# Side-chain changes in a minibinder against an Arthrobacter DUF861 protein

The target is a DUF861 domain-containing protein from Arthrobacter, possibly just one domain of it: MSAVESAGVDSRTNLTAGRGRDIAAVQLDHHPVAPAQNGGGAPTTGVQPLGWLADTELGVWELSAGTMYDVEVDEVFVVTAGRGLLIIEALPELPEQRTELYPGVVVRLSEGMRTTWIITEALRKFYVLPRAPRVTTENPGVES

The starting design is a helical minibinder of 63 residues: QSAAEKARLWARLRALARSFEIPIPEAIRDNRRLSNRELDELRRSVSPERYEQFMEIYDKAMQ

Folding the sequences together gives this model.
């Protein structure tokens, strides 16, 4: 990233060892959630990966006010801004969980959890998740 | 609606992903809903027109 520093902020820059970054200042381009994810209020999300630590991806994610349904992957996050309620649907061996979200709350999510995010103030989180291998196409020779 | 109809929609989604020449998410191979993260990655990987084409079928599969 040799010369990017002098132009406007490039929120896509990975975290540089020894340098801090203000999570609140990370710019996120928002897009509407998919219609099937919209539980009310047509919320939007944005994400900016910030690089890797070993086999994990680090980054910032934000969800605007409204209700979103999601399916999760393995992840840990800390809320850095905003407010809401996270509902995790019951599973055969785990009853429904409800967690209030506000700055400082840390949550661990497991792959396959079905969640409902009820957000009252745009919620920003710093996340850590395992690096998943990219899936390949079913037909050899076809590339992305 | 029916299980057969949904399976056909999922097969169409896999065919679209192949025609876009992008990696097929594991969830699509398994007829499972995509996470918000996976949908965002798809959106960034294709044109807006291709994303909307995919989502038209995907939303039906989610009904």
């Amino acid at each position: 990233m040799s010369a990017v520093e002098s132009a406007g902020v490039d929120s896509r820059t990975n975290l540089t060892a020894g340098r801090g970054r203000d999570i609140a200042a990370v710019q996120l381009d928002h897009h509407p959630v998919a219609p099937a994810q919209n539980g009310g209020g047509a919320p939007t999300t944005g994400v900016q990966p910030l690089g890797w630590l070993a086999d994990t991806e680090l980054g910032v994610w934000e969800l605007s006010a409204g209700t979103m349904y999601d399916v999760e992957v393995d992840e840990v996050f800390v809320v850095t801004a905003g407010r809401g309620l996270l509902i995790i649907e019951a599973l055969p061996e785990l009853p429904e969980q409800r967690t209030e979200l506000y700055p400082g709350v840390v949550v661990r999510l497991s792959e396959g959890m079905r969640t409902t995010w009820i957000i009252t103030e745009a919620l920003r989180k710093f996340y850590v998740l395992p690096r998943a291998p990219r899936v390949t196409t079913e037909n050899p020779g076809v590339e992305s | 609606q029916s299980a057969a109809e949904k399976a056909r929609l999922w097969a169409r989604l896999r065919a679209l992903a192949r025609s876009f020449e992008i990696p097929i998410p594991e969830a699509i191979r398994d007829n499972r809903r995509l996470s918000n993260r996976e949908l965002d990655e798809l959106r960034r990987s294709v044109s807006p027109e291709r994303y909307e084409q995919f989502m038209e079928i995907y939303d039906k599969a989610m009904q």

The site centers on target strands carrying T45, V47, P49, W61, M68, D70, V71, V73, E75, K125, Y127 and L129. Beside them lie target H31 and a short helix containing P35 and A36. The binder faces the site mainly through helix 3, where N36 hydrogen-bonds to target T45 and W61, packs against T45 and M68, and makes a backbone hydrogen bond with D70. Binder helix 4 rests against target A34, P35 and A36.

All structures and binding effects here come from computation, and none has been measured at the bench. Each candidate is built on the current lead, the best design so far, and compared with it.

## Candidate 1: R14D and L34N

Binder R14, in helix 1, has no lasting contact with the target, and loop residue L34 only grazes target D70. The pair comes out behind in the prediction, so the starting design remains the current lead.

D14 also makes no steady contact, while N34 brushes target Q37 and D70. Elsewhere, binder M62 loses its packing on target A36, and binder E41 moves near the like-charged target E57. Either shift could contribute, and the cost cannot be assigned to one change.

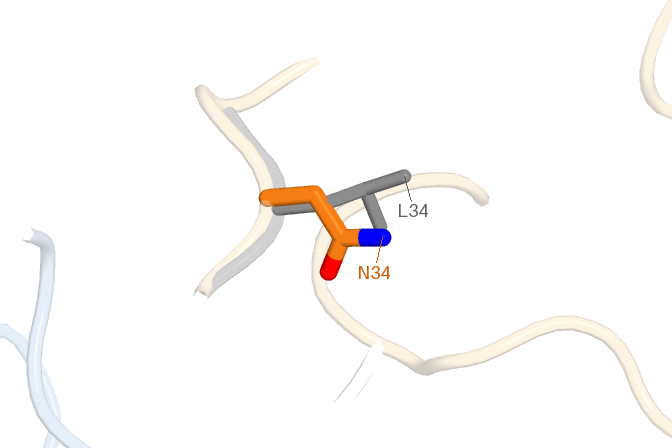
L34N, with no target residue near enough to draw; close-ups show the old side chain in gray, the new in orange and target residues in blue. In every panel, a dashed line is a polar contact in that particular model; only those that persist from model to model count as bonds in the text.

## Candidate 2: R37H

In binder helix 3, R37 forms a salt bridge with target E57 and a hydrogen bond with Y127. Histidine here is computed to be favorable, and R37H enters the current lead.

The pose shifts. H37 gives up both polar contacts and packs against target L129, while binder R44 gains packing on target P49. A compact ring may suit this partly hydrophobic surface better than a long, charged chain, enough to outweigh a salt bridge.

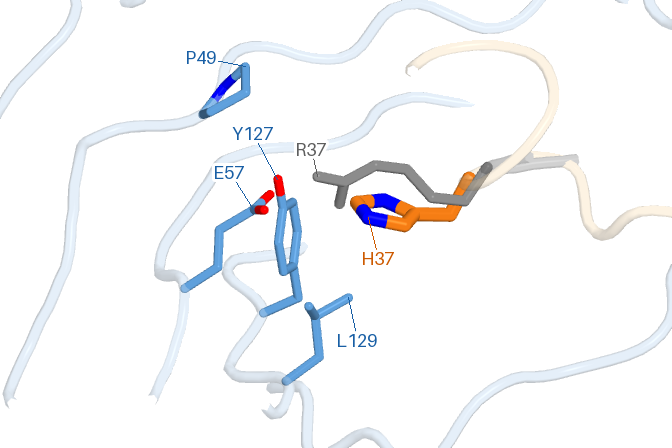
R37H with target P49, E57, Y127 and L129.

## Candidate 3: D40Q

Binder D40, also in helix 3, lies against target V47. With glutamine in its place, the design comes out far behind in the prediction, and the change is dropped.

No reliable binding pose emerges. Glutamine is longer than aspartate and uncharged, so the loss may reflect crowding against the strand, the missing charge, or both.

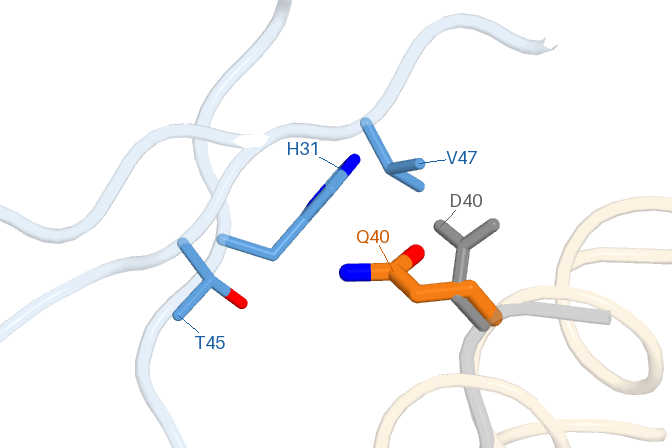
D40Q overlaid on the earlier design's pose, with target H31, T45 and V47.

## Candidate 4: R29W and L34R

R29, in binder helix 2, lightly touches target E138, and L34 now grazes target V71. Together the changes are computed to be strongly unfavorable, and neither is kept.

The model cannot place this binder with confidence. Such faint original contacts explain little. A bulky ring at 29 or a charge replacing leucine at 34 might disturb the binder's own shape, but the two effects are not separated.

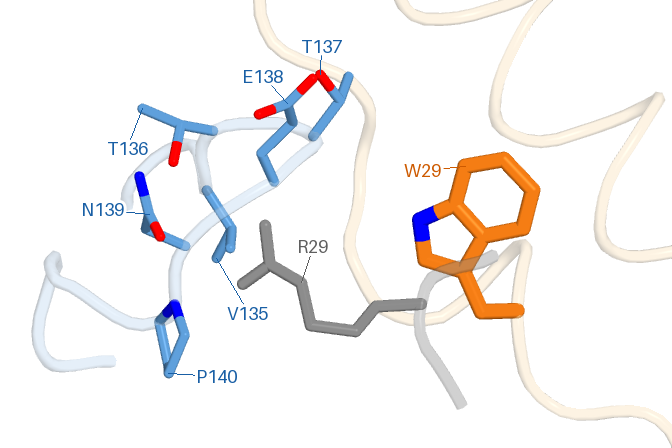
R29W superimposed on the earlier design's pose, beside target residues V135 through P140.

## Candidate 5: R18N

Binder R18 sits in helix 1 without a steady target contact. The asparagine variant comes out far behind in the prediction, and arginine stays.

There is no dependable pose, and the contacts do not explain why. Asparagine is less suited to helices than arginine, so an effect on the binder's fold is one possibility.

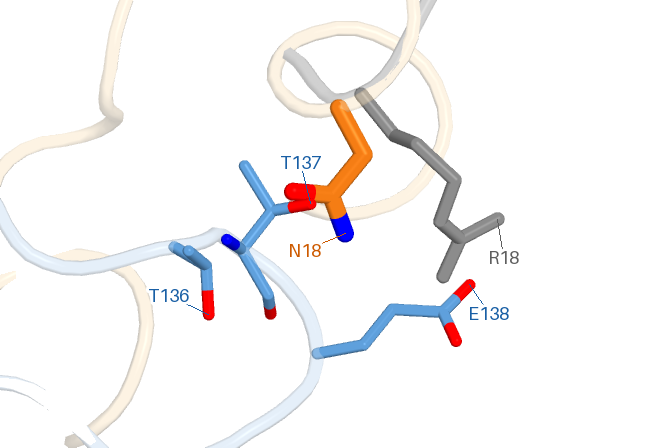
R18N laid over the earlier design's pose, with target T136, T137 and E138.

## Candidate 6: I57V

I57, in binder helix 4, makes no persistent contact with the target. Shortening it to valine leaves the prediction about level, and the current lead keeps isoleucine.

The pose moves, but V57 stays out of steady contact too. Valine retains a branched, hydrophobic side chain, which probably makes the lost methyl group easy to tolerate.

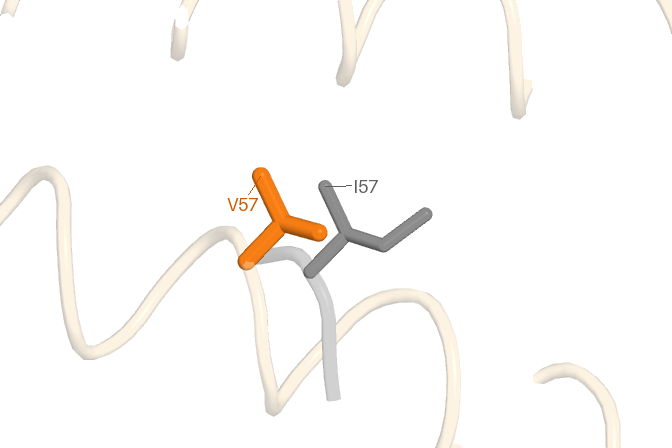
I57V, with no target residue close enough to be shown.

## Candidate 7: R29K and R32M

Binder R29 skims target E138, and R32, in the following loop, skims target E111. This combination is computed to be unfavorable and is set aside.

Neither K29 nor M32 holds a steady contact. Binder E26 also leaves the vicinity of target E111, but easing that like-charge pairing does not rescue the design. The arginines may offer some loose attraction to the target's glutamates, though their separate roles remain unknown.

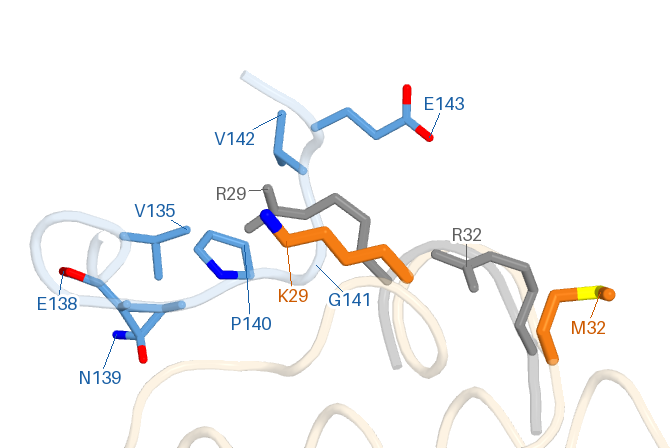
R29K and R32M, with target V135 and the stretch from E138 to E143.

## Candidate 8: I24T and L34A

Both positions lie in binder loops: I24 has no stable target contact, and L34 just reaches target V71. The candidate comes out well behind in the prediction, leaving the current lead as it is.

No convincing pose is found. Both changes remove hydrophobic bulk, which might loosen the loops that position the helices. Every candidate so far that replaces L34 has lost ground, but each carries a second change, so leucine's importance is only suggested.

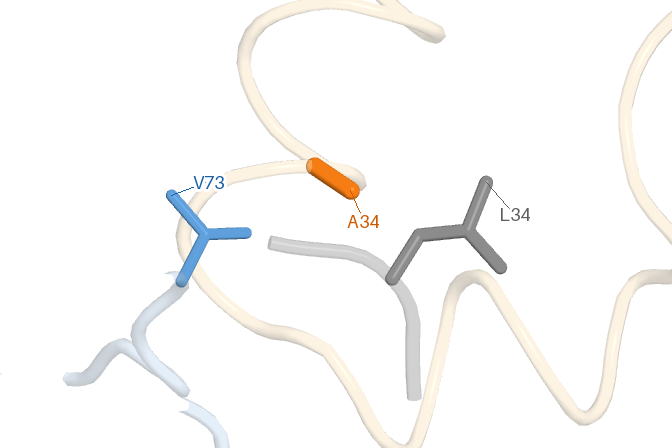
L34A overlaid on the earlier design's pose, with target V73.

## Candidate 9: I24F

Binder I24, which lacks a steady target contact, now becomes phenylalanine on its own. The computed result is roughly even, and the change is not adopted.

F24 packs against target V135, T136 and T137 and forms a backbone-to-backbone hydrogen bond with V135. Binder E26 moves away from target E111, but binder R43 loses its hydrogen bond to target H31. Gains near the target's C-terminal end may be offset at the main site, or may simply be worth little.

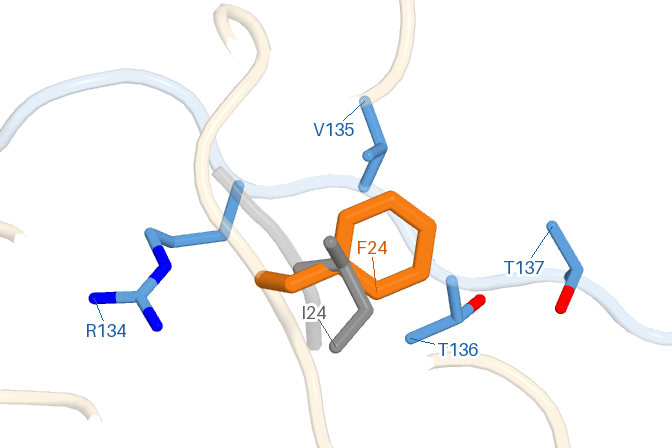
I24F with target R134, V135, T136 and T137.

## Candidate 10: R18N and E41D

Binder R18 has no steady partner on the target, while E41, in helix 3, sits near the like-charged target E57. The two changes are computed to be highly unfavorable, and both are discarded.

The binder has no trustworthy pose. R18N alone already has this effect, so the result says little about E41D, except that shortening the acidic side chain does not compensate.

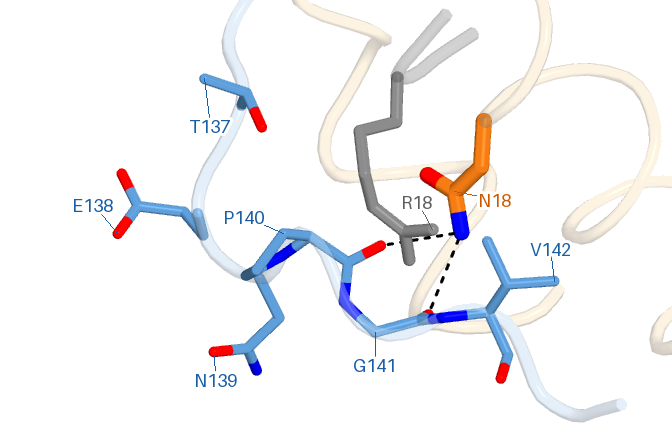
R18N with target residues T137 through V142.

## Candidate 11: R43P

R43, in binder helix 3, both packs against target H31 and hydrogen-bonds to it. Proline puts the design far behind in the prediction, so R43 is retained.

The modelled complex is no longer reliable. Proline cannot reproduce arginine's reach, and it lacks the backbone NH that a helix needs. It probably costs the H31 contact and distorts the main binding helix as well.

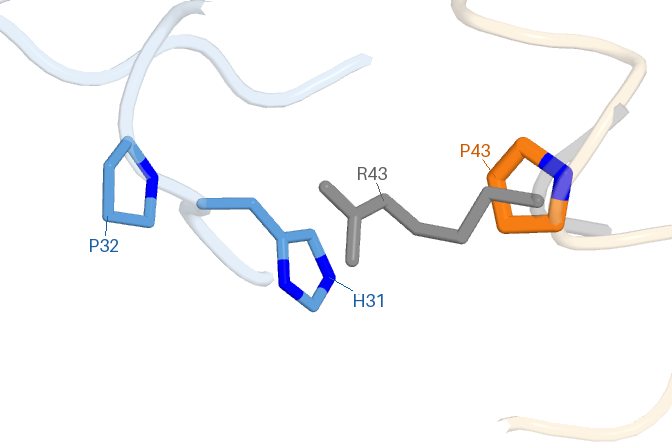
R43P placed on the earlier design's pose, with target H31 and P32.

## Candidate 12: R33P

Binder R33, in the loop before helix 3, packs on target V71 and lies near the positively charged target R114. This proline comes out ahead in the prediction, and the current lead now carries R33P alongside R37H.

The pose shifts, and P33 touches V71 only lightly, so added packing at this position is an unlikely explanation. Removing the repulsion with R114 may help, as may stiffening the loop. The contrast with R43P suggests that proline's value depends on the backbone around it.

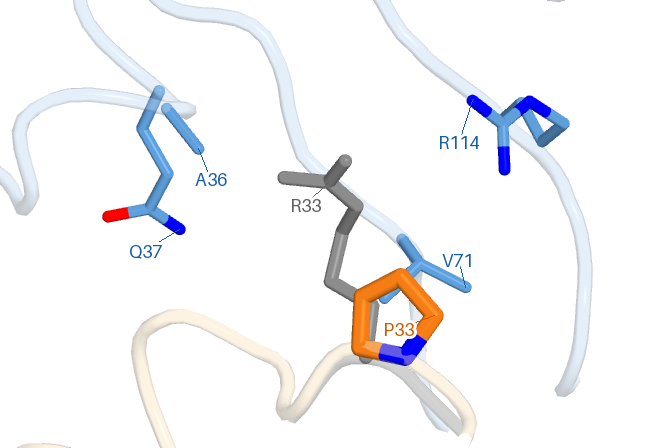
R33P with target A36, Q37, V71 and R114.

## Candidate 13: D40N and R44N

These binder residues sit one turn apart in helix 3, with D40 against target V47 and R44 against P49. The double asparagine is computed to be very unfavorable and is not carried forward.

No pose can be assigned with confidence. N40 keeps roughly the size of aspartate without its charge, while N44 may be too short to reach P49. Since both change at once, this does not establish that position 40 needs a charge.

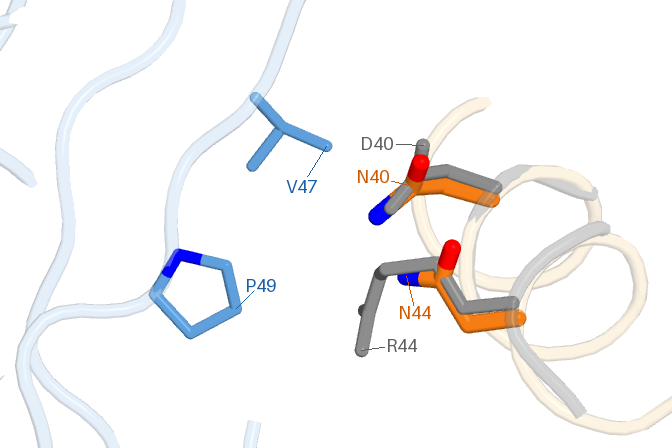
R44N and D40N overlaid on the earlier design's pose, with target V47 and P49.

## Candidate 14: D40Q

Binder D40 still packs against target V47, and the glutamine change now meets a lead containing P33. It comes out far behind in the prediction, and aspartate stays.

Once more the binder lacks a credible pose. The altered loop apparently does nothing to accommodate a longer, neutral side chain here.

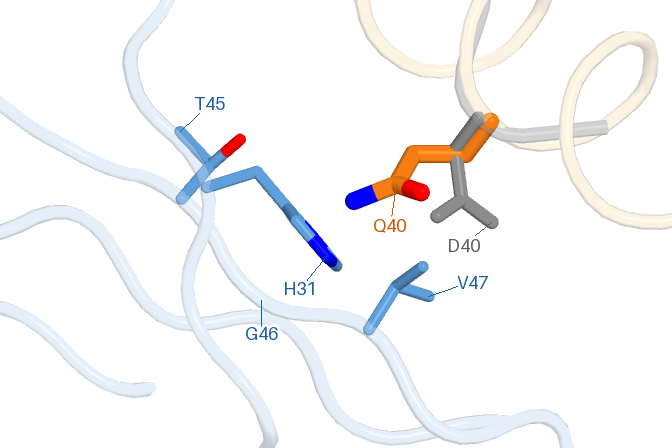
D40Q superimposed on the earlier design's pose, with target H31, T45, G46 and V47.

## Candidate 15: E26R and E38Q

E26, in binder helix 2, lies near the like-charged target E111, and E38, in helix 3, grazes target V73. The pair is computed to be favorable, and both changes join the current lead.

R26 lightly contacts E111, and Q38 packs against V73. Elsewhere, binder P33 gains packing on target V71, N36 packs on target M68, and H37 gains a hydrogen bond to target K125. Reversing the charge at 26 plausibly relieves repulsion, while a neutral amide at 38 may sit more easily against valine. Neither change is tested alone, so the gain belongs to the pair.

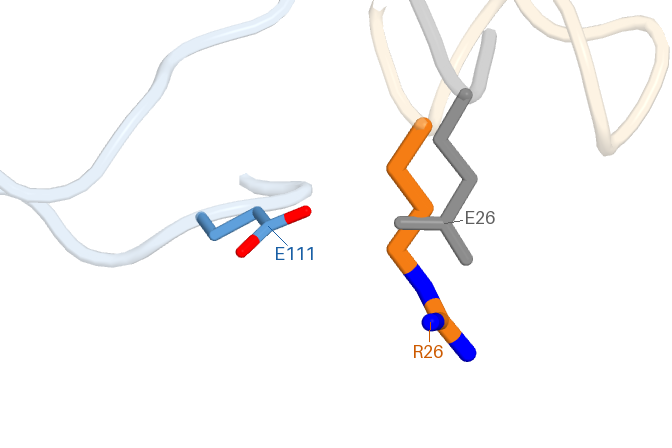
E26R with target E111.

## Candidate 16: D40Q

With R26 and Q38 in place, binder D40 continues to rest on target V47. Glutamine is computed to be strongly unfavorable in this setting too, and the current lead is unchanged.

Again no reliable pose appears. The same result on three successive leads points to a local preference for aspartate over glutamine, although size and charge remain entangled.

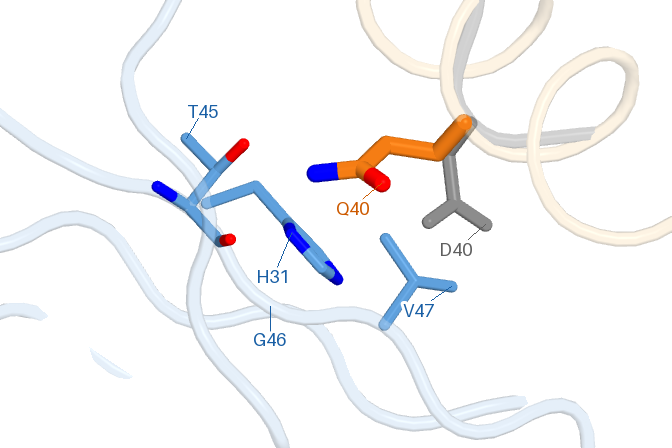
D40Q laid over the earlier design's pose, with target H31, T45, G46 and V47.

## Candidate 17: D59R

In binder helix 4, D59 packs against target P35. Arginine comes out behind in the prediction and is not taken up.

R59 still packs on P35, but binder H37 loses its hydrogen bond to target K125. The long, positive side chain may nudge the binder enough to weaken a contact elsewhere in the interface.

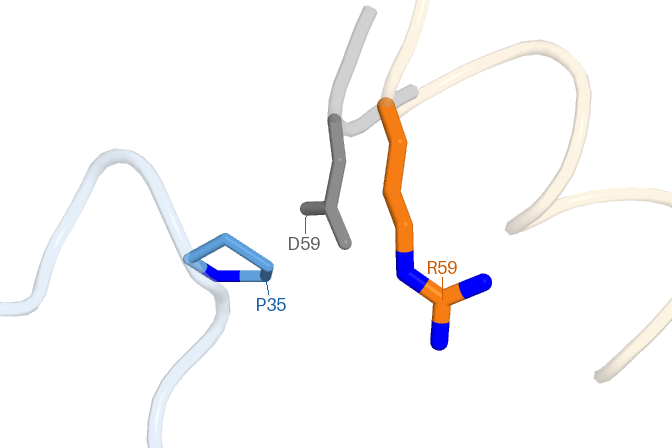
D59R with target P35.

## Candidate 18: H37E

Binder H37 now packs against target W61, Y127 and L129 and hydrogen-bonds to K125. Changing it to glutamate is computed to be heavily unfavorable, so histidine remains.

The prediction yields no secure pose. Glutamate might seem a natural partner for K125, but it gives up the ring and brings negative charge toward a hydrophobic patch near target E75. Histidine outperforms both arginine and glutamate here, suggesting that ring packing matters more than a charge of either sign.

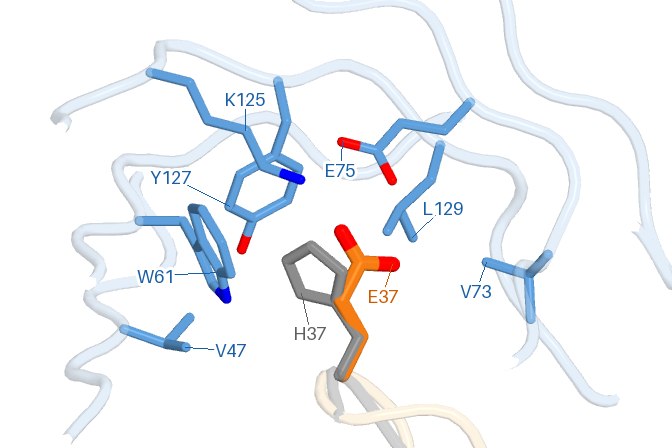
H37E overlaid on the earlier design's pose, with target residues including W61, E75, K125, Y127 and L129.

## Candidate 19: D59N

Binder D59, resting on target P35, is replaced by its neutral counterpart. The candidate comes out about even in the prediction, and the current lead keeps D59.

N59 preserves the packing on P35. Taken with D59R, this suggests that negative charge is dispensable here and that a short side chain fits better than a long, positive one.

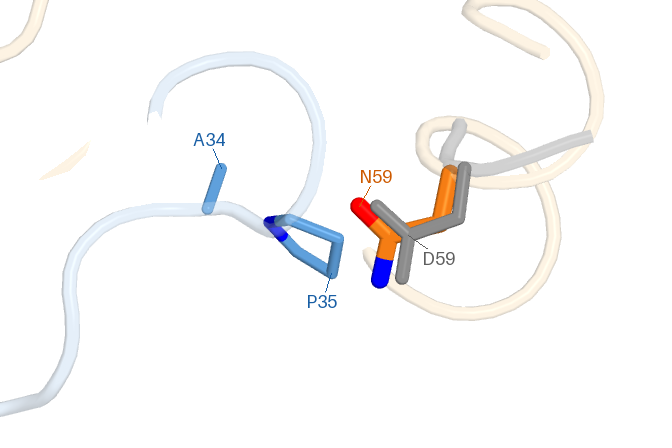
D59N with target A34 and P35.

## The final design and what the target favors

The best design is candidate 15, carrying E26R, R33P, R37H and E38Q. It comes out far ahead of the starting design in the prediction, with a confidently modelled interface.

Its sequence is: QSAAEKARLWARLRALARSFEIPIPRAIRDNRPLSNHQLDELRRSVSPERYEQFMEIYDKAMQ

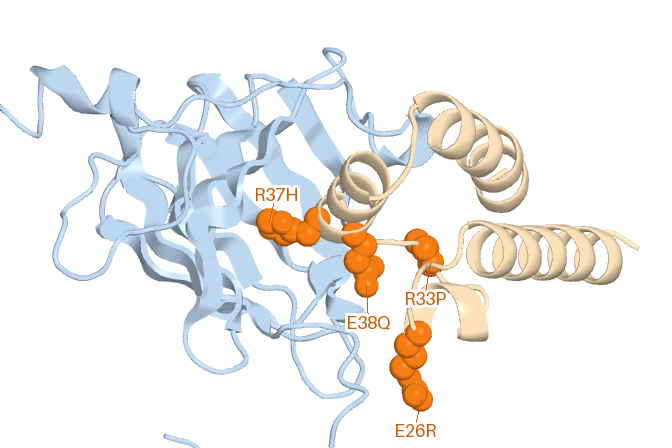
The whole final complex, with the target in pale blue, the binder in pale orange and side chains that differ from the start as orange spheres.

The predictions favor an interface carried by an intact binder helix 3. At position 37 they favor histidine, a compact ring that packs on target W61, Y127 and L129 while hydrogen-bonding to K125. They favor the short, acidic D40 against target V47, and retain the long arginines at 43 and 44 against target H31 and P49. Binder N36 supplies hydrogen bonds to target T45, W61 and D70, though no candidate tests its replacement.

Around that core, the predictions favor proline at binder 33 beside target V71, and the combination of a positive R26 near target E111 with a neutral Q38 on target V73. In helix 4, either aspartate or asparagine at 59 suits target P35, with binder M62 resting on target A36.

The changes computed to be unfavorable on their own are glutamate at binder 37, glutamine at 40, proline at 43, arginine at 59 and, despite the position's lack of steady contact, asparagine at 18. Replacing L34 also calls for caution, although that evidence comes only from paired changes.